The target was a response regulator from Cytophagales, possibly a single domain of it.

Target sequence: MPSSNRLLNSPSLQRKISVFIVDDDEDDRQFIHRAFQNVGAKHQIVQFEDGEQLMESLIGRSDSAEKIARCALIILDVNMHRMSGIEVLNAIKSNDLLKHIPTVMLSTSIEEDLVQTAYQMGANGYLQKPNLMDDYNHLVISMQACFLEVPSVRWSTLV

Starting minibinder sequence: MKFRVRMKLPIRSAGGSSPSTILVDKEMTVEELVAFLREVAREQGWSPEEAREKFKGIQLLFVR

In silico complex, binder last:
């Protein structure tokens, strides 16, 4: 994960993985967080109000390497007031320490040109924000399956 | 719930020694997506950690 193992001191990746939510709407952040809780996710959920807050957390701090190594997914709102989601995506994917982290865009509407731009910049997804909590649960399950945990649920039925 | 999903998967074919990328572009339910990814990981013999690394490059498209 990080290019250097100095800060991790080469123990196995035993630390809990995390998911970052970047969205300037507190209600939307809470819906996503609740969706992770509803589906029984054990990952740490860290919320940010904007891209500056995100970048300040990840860059130039004594714990930056550890935070980056543990972050398995960034869920990024497209329509934010100060720094648009596309601008934040560009900052993430232009940074050699961050560009490997899967980043999924969420938007209230789907515009084809913007979708194409996001994928050209390295986004791993571009999904429409749903209106219902059950649909948030399904959305989170899909991202979880792709980026967070191995789908090994069958082991739970082998007993 | 259904949504359109497009994926690029780095898989090794039965006769191939090196992985190739296949494109999957179809509508799936959440259950279908989970089952599909589980089956790919099983067929490829990926450990949980390997699967997460291999799936890092997947692009999900949800376009209306």
């Amino acid at each position: 994960m990080p290019s250097s193992n100095r800060l991790l001191n080469s123990p196995s990746l035993q630390r809990k993985i995390s998911v970052f939510i970047v969205d300037d709407d507190e209600d939307d952040r809470q819906f996503i967080h609740r969706a992770f809780q509803n589906v029984g996710a054990k990952h740490q959920i860290v919320q940010f109000e904007d891209g500056e807050q995100l970048m300040e957390s990840l860059i130039g701090r004594s714990d930056s390497a550890e935070k980056i190594a543990r972050c398995a997914l960034i869920i990024l709102d497209v329509n934010m007031h100060r720094m648009s989601g596309i601008e934040v995506l560009n900052a993430i994917k232009s940074n050699d320490l961050l560009k490997h982290i899967p980043t999924v865009m969420l938007s209230t509407s789907i515009e084809e040109d913007l979708v194409q731009t996001a994928y050209q910049m390295g986004a791993n997804g571009y999904l429409q924000k749903p209106n219902l909590m059950d649909d948030y649960n399904h959305l989170v399950i899909s991202m979880q399956a792709c980026f967070l945990e191995v789908p090994s649920v069958r082991w739970s039925t082998l007993v | 719930m259904k949504f359109r999903v497009r994926m690029k998967l780095p898989i090794r074919s039965a006769g191939g020694s090196s992985p190739s990328t296949i494109l999957v572009d179809k509508e799936m339910t959440v259950e279908e997506l989970v089952a599909f990814l589980r089956e790919v990981a099983r067929e490829q013999g990926w450990s949980p950690e390997e699967a997460r690394e291999k799936f890092k490059g997947i692009q999900l498209l949800f376009v209306r």

All structures and binding outcomes described here were predicted by computer, and none was measured.

## Trial 1: I58T

I58T, in a binder loop, came out far ahead in the prediction and became the parent sequence. Isoleucine had made a backbone hydrogen bond to target N124. Threonine kept that bond and also settled against target C146 and F147, suggesting that the smaller branched side chain fitted this hydrophobic patch better.

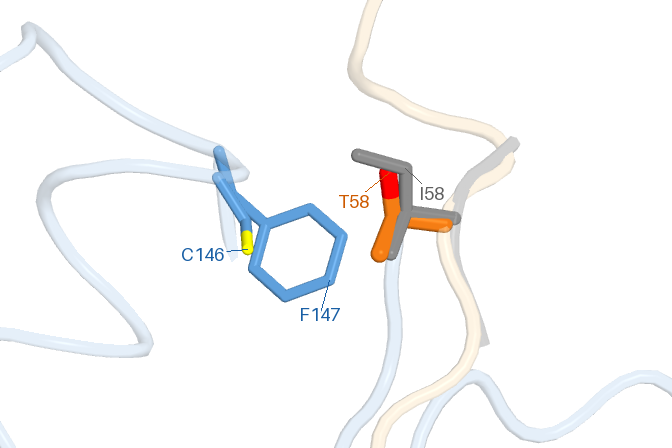
I58T beside target C146 and F147, with the old side chain gray, the new one orange and target residues blue. The close-ups each come from a single predicted structure, whose polar contacts are dashed; the discussion ignores those that don't recur across predictions.

## Trial 2: V34W/R38L

The calculation strongly disfavored V34W/R38L, in the binder's first helix. Valine had touched target W155, and tryptophan extended to I141, A145, P151, L158 and the V153 backbone. Leucine gave up arginine's hydrogen bonds to the target backbone at P151 and V153. Binder T58 also lost its bond to target N124, so the added bulk may have shifted the binder.

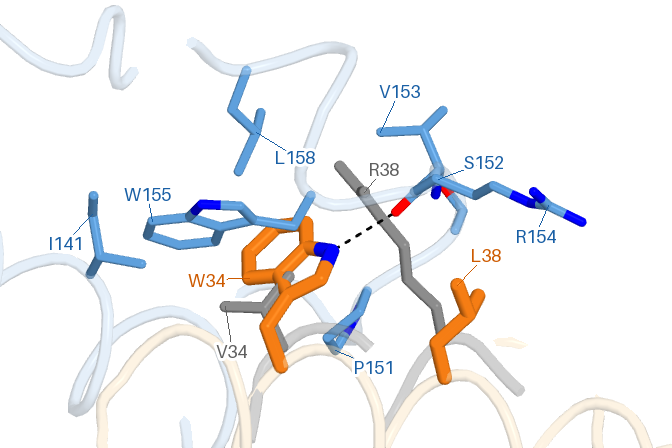
V34W/R38L with target I141, P151, W155 and neighboring residues.

## Trial 3: R52V/L60R

R52V/L60R fell far behind in the prediction, and the binder could not be placed reliably. In the parent sequence, R52 of the second helix lay against target I17, F147 and L148, while L60 of the third strand met target S142 and C146. Shortening the former or burying a charge at the latter could each have been costly.

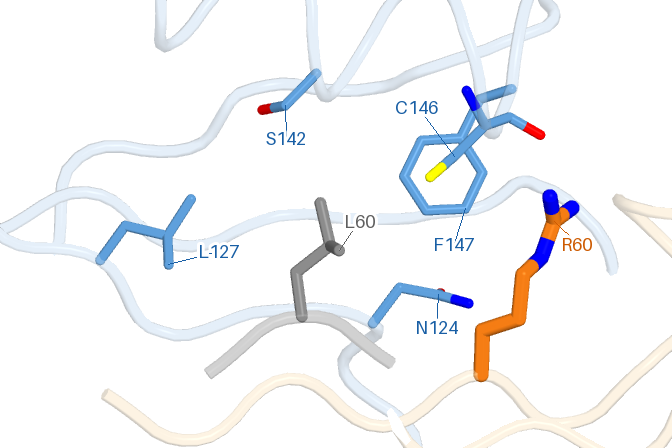
L60R, overlaid on the parent pose, near target S142, C146 and F147.

## Trial 4: V30A/R38S

V30A/R38S was favored by the calculation and became the parent sequence. Alanine kept valine's contact with target H138 and exchanged I141 for W155. Serine only grazed target V150, abandoning arginine's hydrogen bonds. Elsewhere, binder M1, L60 and F62 reached target P130, M143 and I110, respectively. Smaller side chains may have let the first helix sit better, though neither substitution was tested alone.

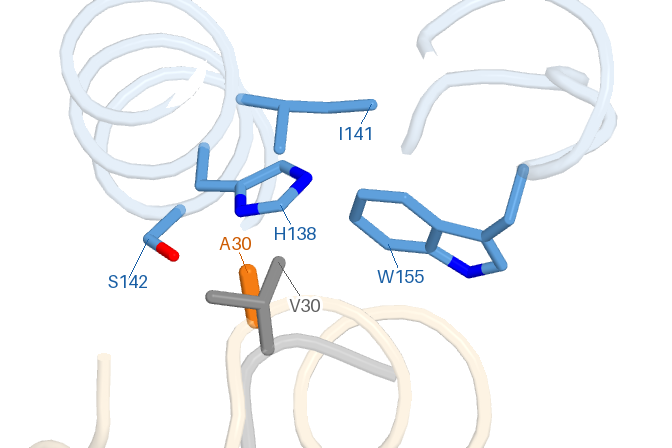
V30A among target H138, I141, S142 and W155.

## Trial 5: Q59T

Q59T, in the third strand, came out behind in the prediction. Both side chains rested on target Y119, so the local contact did not explain the result. Binder L60 and F62 lost touch with target M143 and I110, hinting at a small shift of the strand.

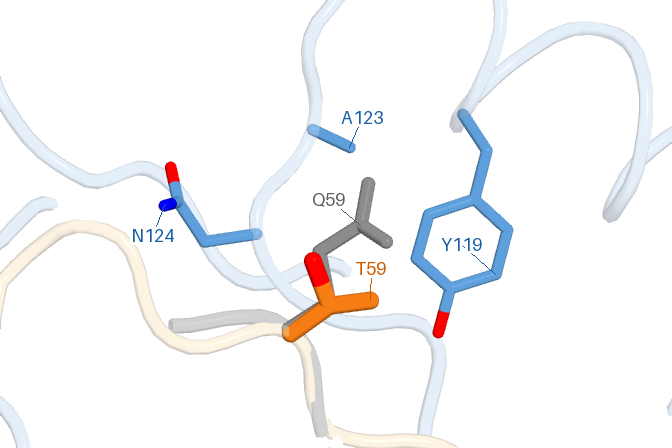
Q59T near target Y119, A123 and N124.

## Trial 6: R52L

The calculation disfavored R52L. Leucine still met target F147 and L148 and added E149 and V150, but it lost I17, and binder T58 lost its hydrogen bond to target N124. Arginine's long side chain probably spanned this surface in a way that leucine could not.

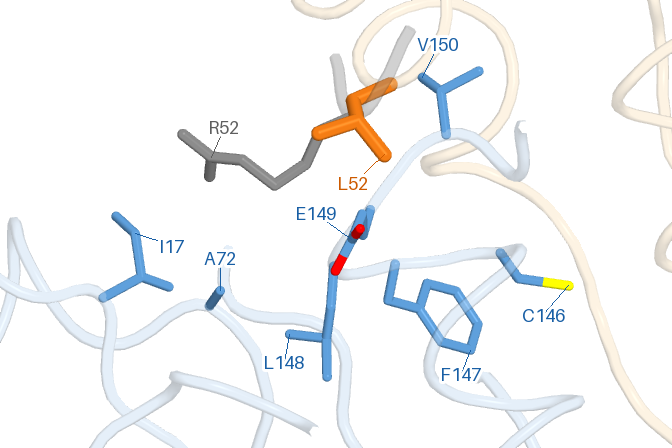
R52L with target I17, F147, L148 and their surroundings.

## Trial 7: T58I

Restoring isoleucine with T58I put the design far behind in the prediction. It touched target C146 but lacked threonine's contact with F147 and backbone bond to N124. Binder F55 also left target C146. As in the first trial, isoleucine appeared too bulky for the site.

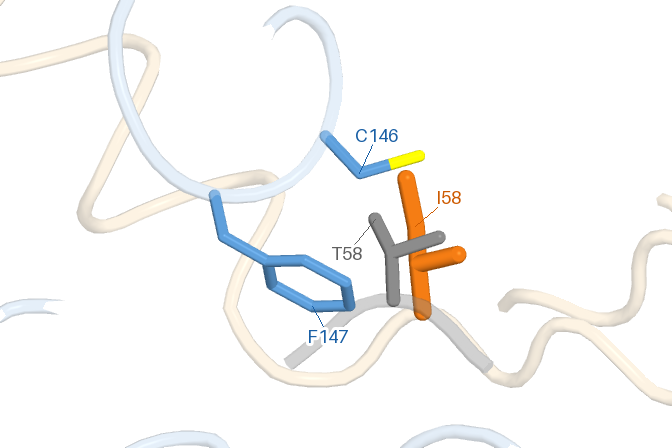
T58I beside target C146 and F147.

## Trial 8: L61K

L61K came out about level in the prediction, and the parent sequence was retained. Leucine had leaned on target Y119, whereas lysine only brushed Y119 and L127. This strand position apparently contributed little packing and had room for a charge.

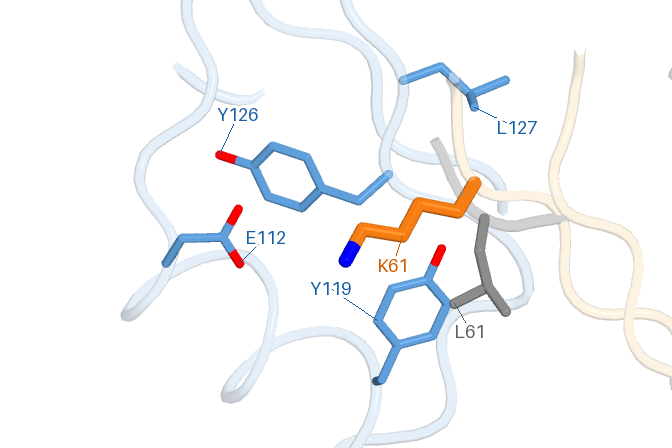
L61K near target E112, Y119, Y126 and L127.

## Trial 9: K56E

K56E, a charge reversal in the second helix, was disfavored by the calculation. The residue's backbone bond to target N124 survived, but binder T58 lost its own bond there, and binder F55 left target C146. Lysine had formed no salt bridge with the target, so any effect of charge was probably indirect.

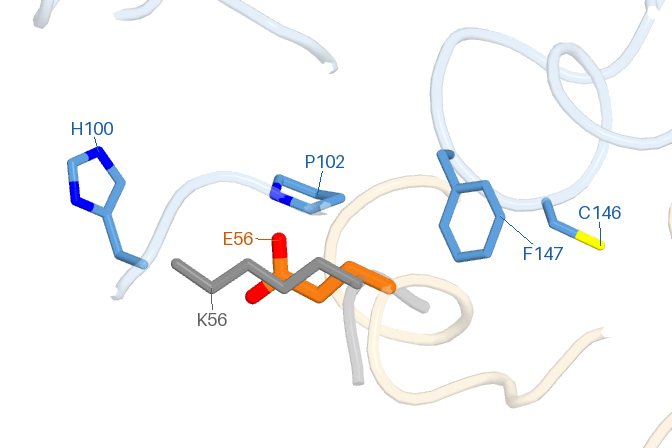
K56E with target H100, P102, C146 and F147.

## Trial 10: L37F/L60H

L37F/L60H finished far behind in the prediction. In the first helix, phenylalanine covered target A145 and C146 as leucine had. Histidine barely reached target Y119 and N124, losing L60's backbone bonds to both and its packing against M143 and C146. The loosened strand was a likely cause, although either substitution could have displaced it.

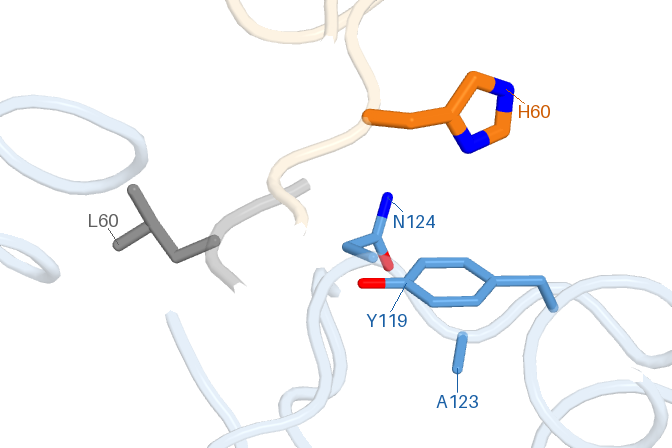
L60H near target Y119, A123 and N124, with the parent binder overlaid on the new pose.

## Trial 11: F3H/L60V

The calculation heavily disfavored F3H/L60V. In the first strand, histidine hydrogen-bonded to target S142 but lost phenylalanine's contacts with L127 and L139. Valine preserved leucine's backbone bonds and contact with target C146, trading M143 for F147. A new polar bond evidently did not compensate for the altered hydrophobic packing.

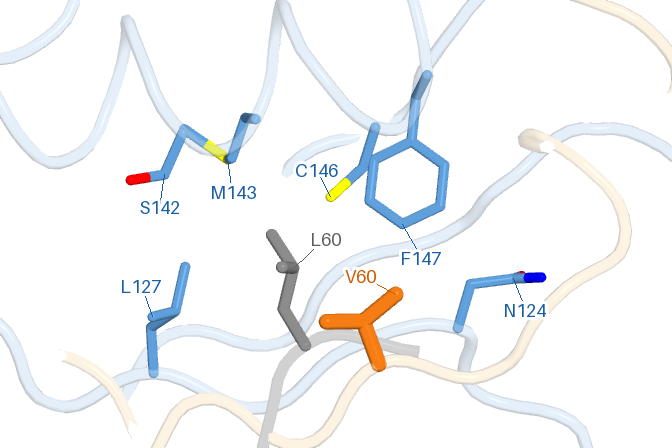
L60V among target N124, M143, C146 and F147.

## Trial 12: L33Y/F62Y

With L33Y/F62Y, the design dropped far behind in the prediction and had no dependable pose. L33, in the first helix, had sat against target S142 and C146, and loop residue F62 against target I110. A tyrosine ring may have crowded the leucine site, but the two effects could not be separated.

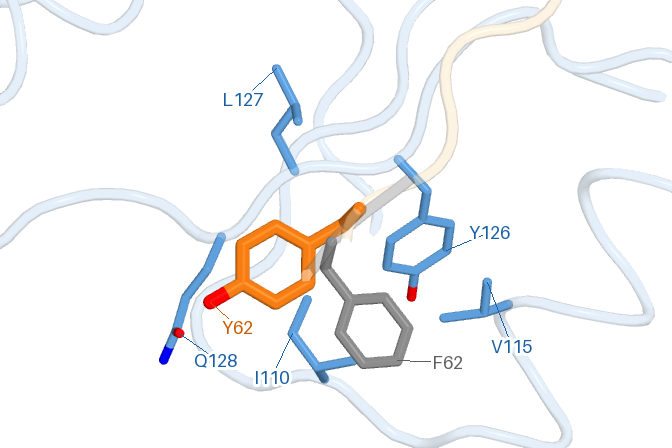
F62Y near target I110, V115 and Q128.

## Trial 13: V34L

V34L was disfavored by the calculation. Leucine kept valine's contacts with target I141 and P151 but met V150 in place of W155. Together with the earlier tryptophan variant, this suggested that the helix fitted best with a compact side chain here.

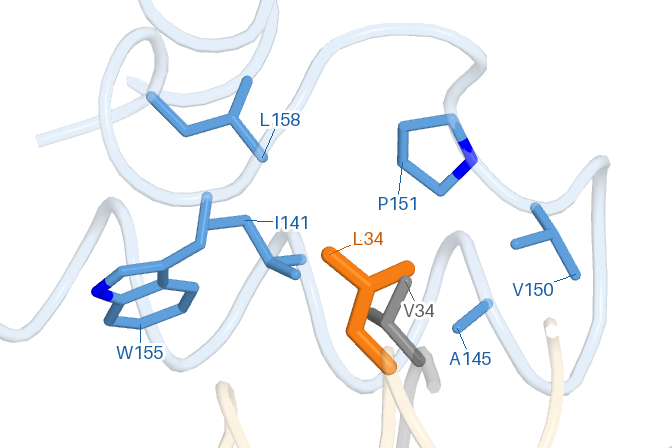
V34L among target I141, V150, P151 and W155.

## Trial 14: F55T/K56Y

F55T/K56Y, in the second helix, came out far behind in the prediction. Threonine replaced phenylalanine's packing on target C146 and V150 with a hydrogen bond to the C146 backbone. Tyrosine reached target H100 and P102 and bonded to the H100 backbone, but the backbone bonds from binder positions 56 and 58 to target N124 both disappeared. The new contacts seemed a poor exchange.

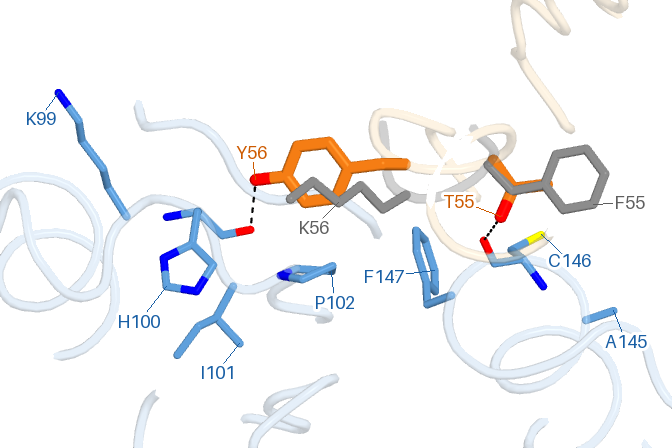
F55T/K56Y with target H100, P102, C146 and nearby residues.

## Trial 15: T58S

The prediction placed T58S behind the parent sequence. Serine still touched target C146 and F147 but lost the backbone bond to N124. With isoleucine apparently too large and serine lacking a methyl group, threonine seemed the right size to position this loop.

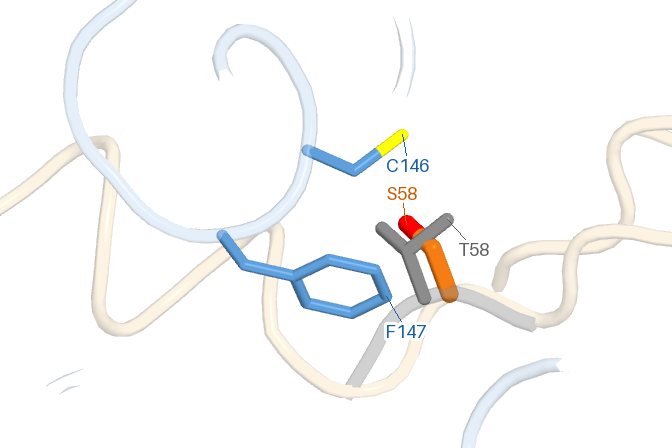
T58S beside target C146 and F147.

## Trial 16: F62N

F62N was neither favored nor disfavored by the calculation, leaving the parent sequence in place. Asparagine touched target L127 instead of I110, which implied that an aromatic ring was dispensable here.

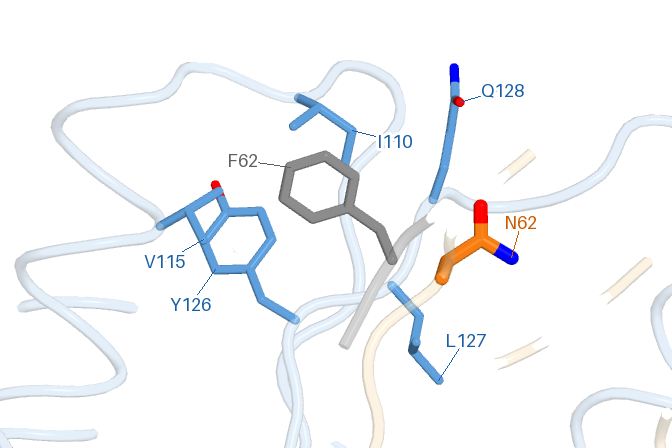
F62N near target I110, L127 and Q128.

## Trial 17: F62Q

F62Q came out ahead in the prediction and was carried forward. Glutamine maintained phenylalanine's contact with target I110 and added a hydrogen bond to the Q128 backbone. Being one carbon longer than asparagine probably let it do both, outweighing the contacts lost between binder M1 and target P130 and between binder L60 and target M143.

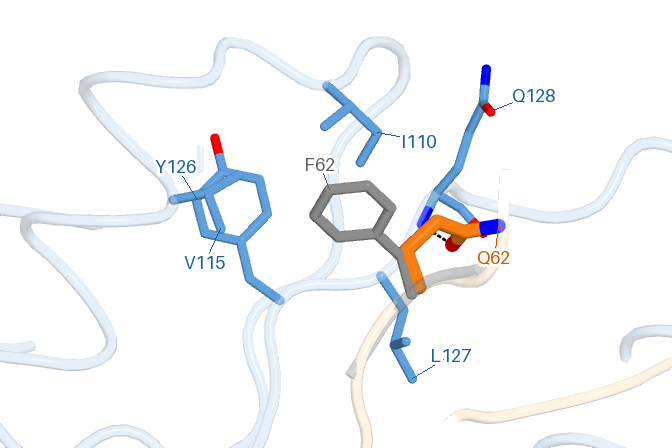
F62Q near target I110, L127 and Q128.

## What the predictions favored

The best design carried V30A/R38S/T58/Q62 at the changed positions, from the substitutions V30A/R38S, I58T and F62Q. It came out far ahead of the starting sequence in the prediction, with a confidently modelled interface.

Final sequence: MKFRVRMKLPIRSAGGSSPSTILVDKEMTAEELVAFLSEVAREQGWSPEEAREKFKGTQLLQVR

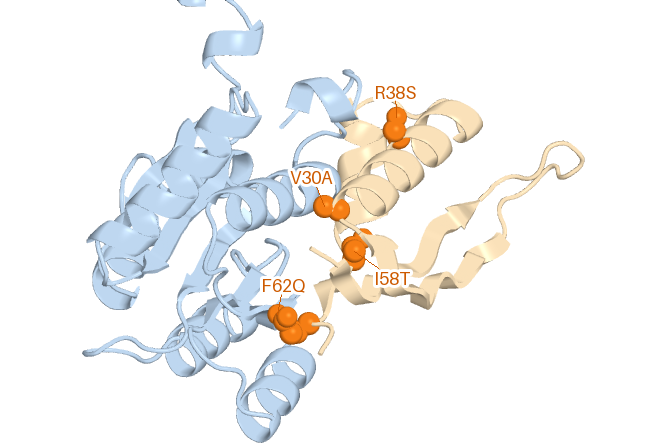
The final complex, with the target pale blue, the binder pale orange and the changed side chains as orange spheres.

The predictions favored a binder that covered the hydrophobic surface around target C146 and F147 while holding backbone hydrogen bonds to target N124 and Y119. Binder L33, L37, F55 and L60 surrounded target C146, and binder F3 covered target L127 and L139. Every variant that changed these residues was strongly disfavored, although each carried two substitutions.

Single substitutions gave firmer guidance. On the binder, the calculation preferred threonine at 58, compact valine at 34, long arginine at 52, lysine over glutamate at 56, and glutamine at 59 and 62. Position 61 tolerated lysine, and small residues at 30 and 38 were favored as a pair. The changes to avoid were added bulk in the first helix, polar replacements for the central hydrophobic residues, and new contacts gained at the expense of the backbone bonds to target N124.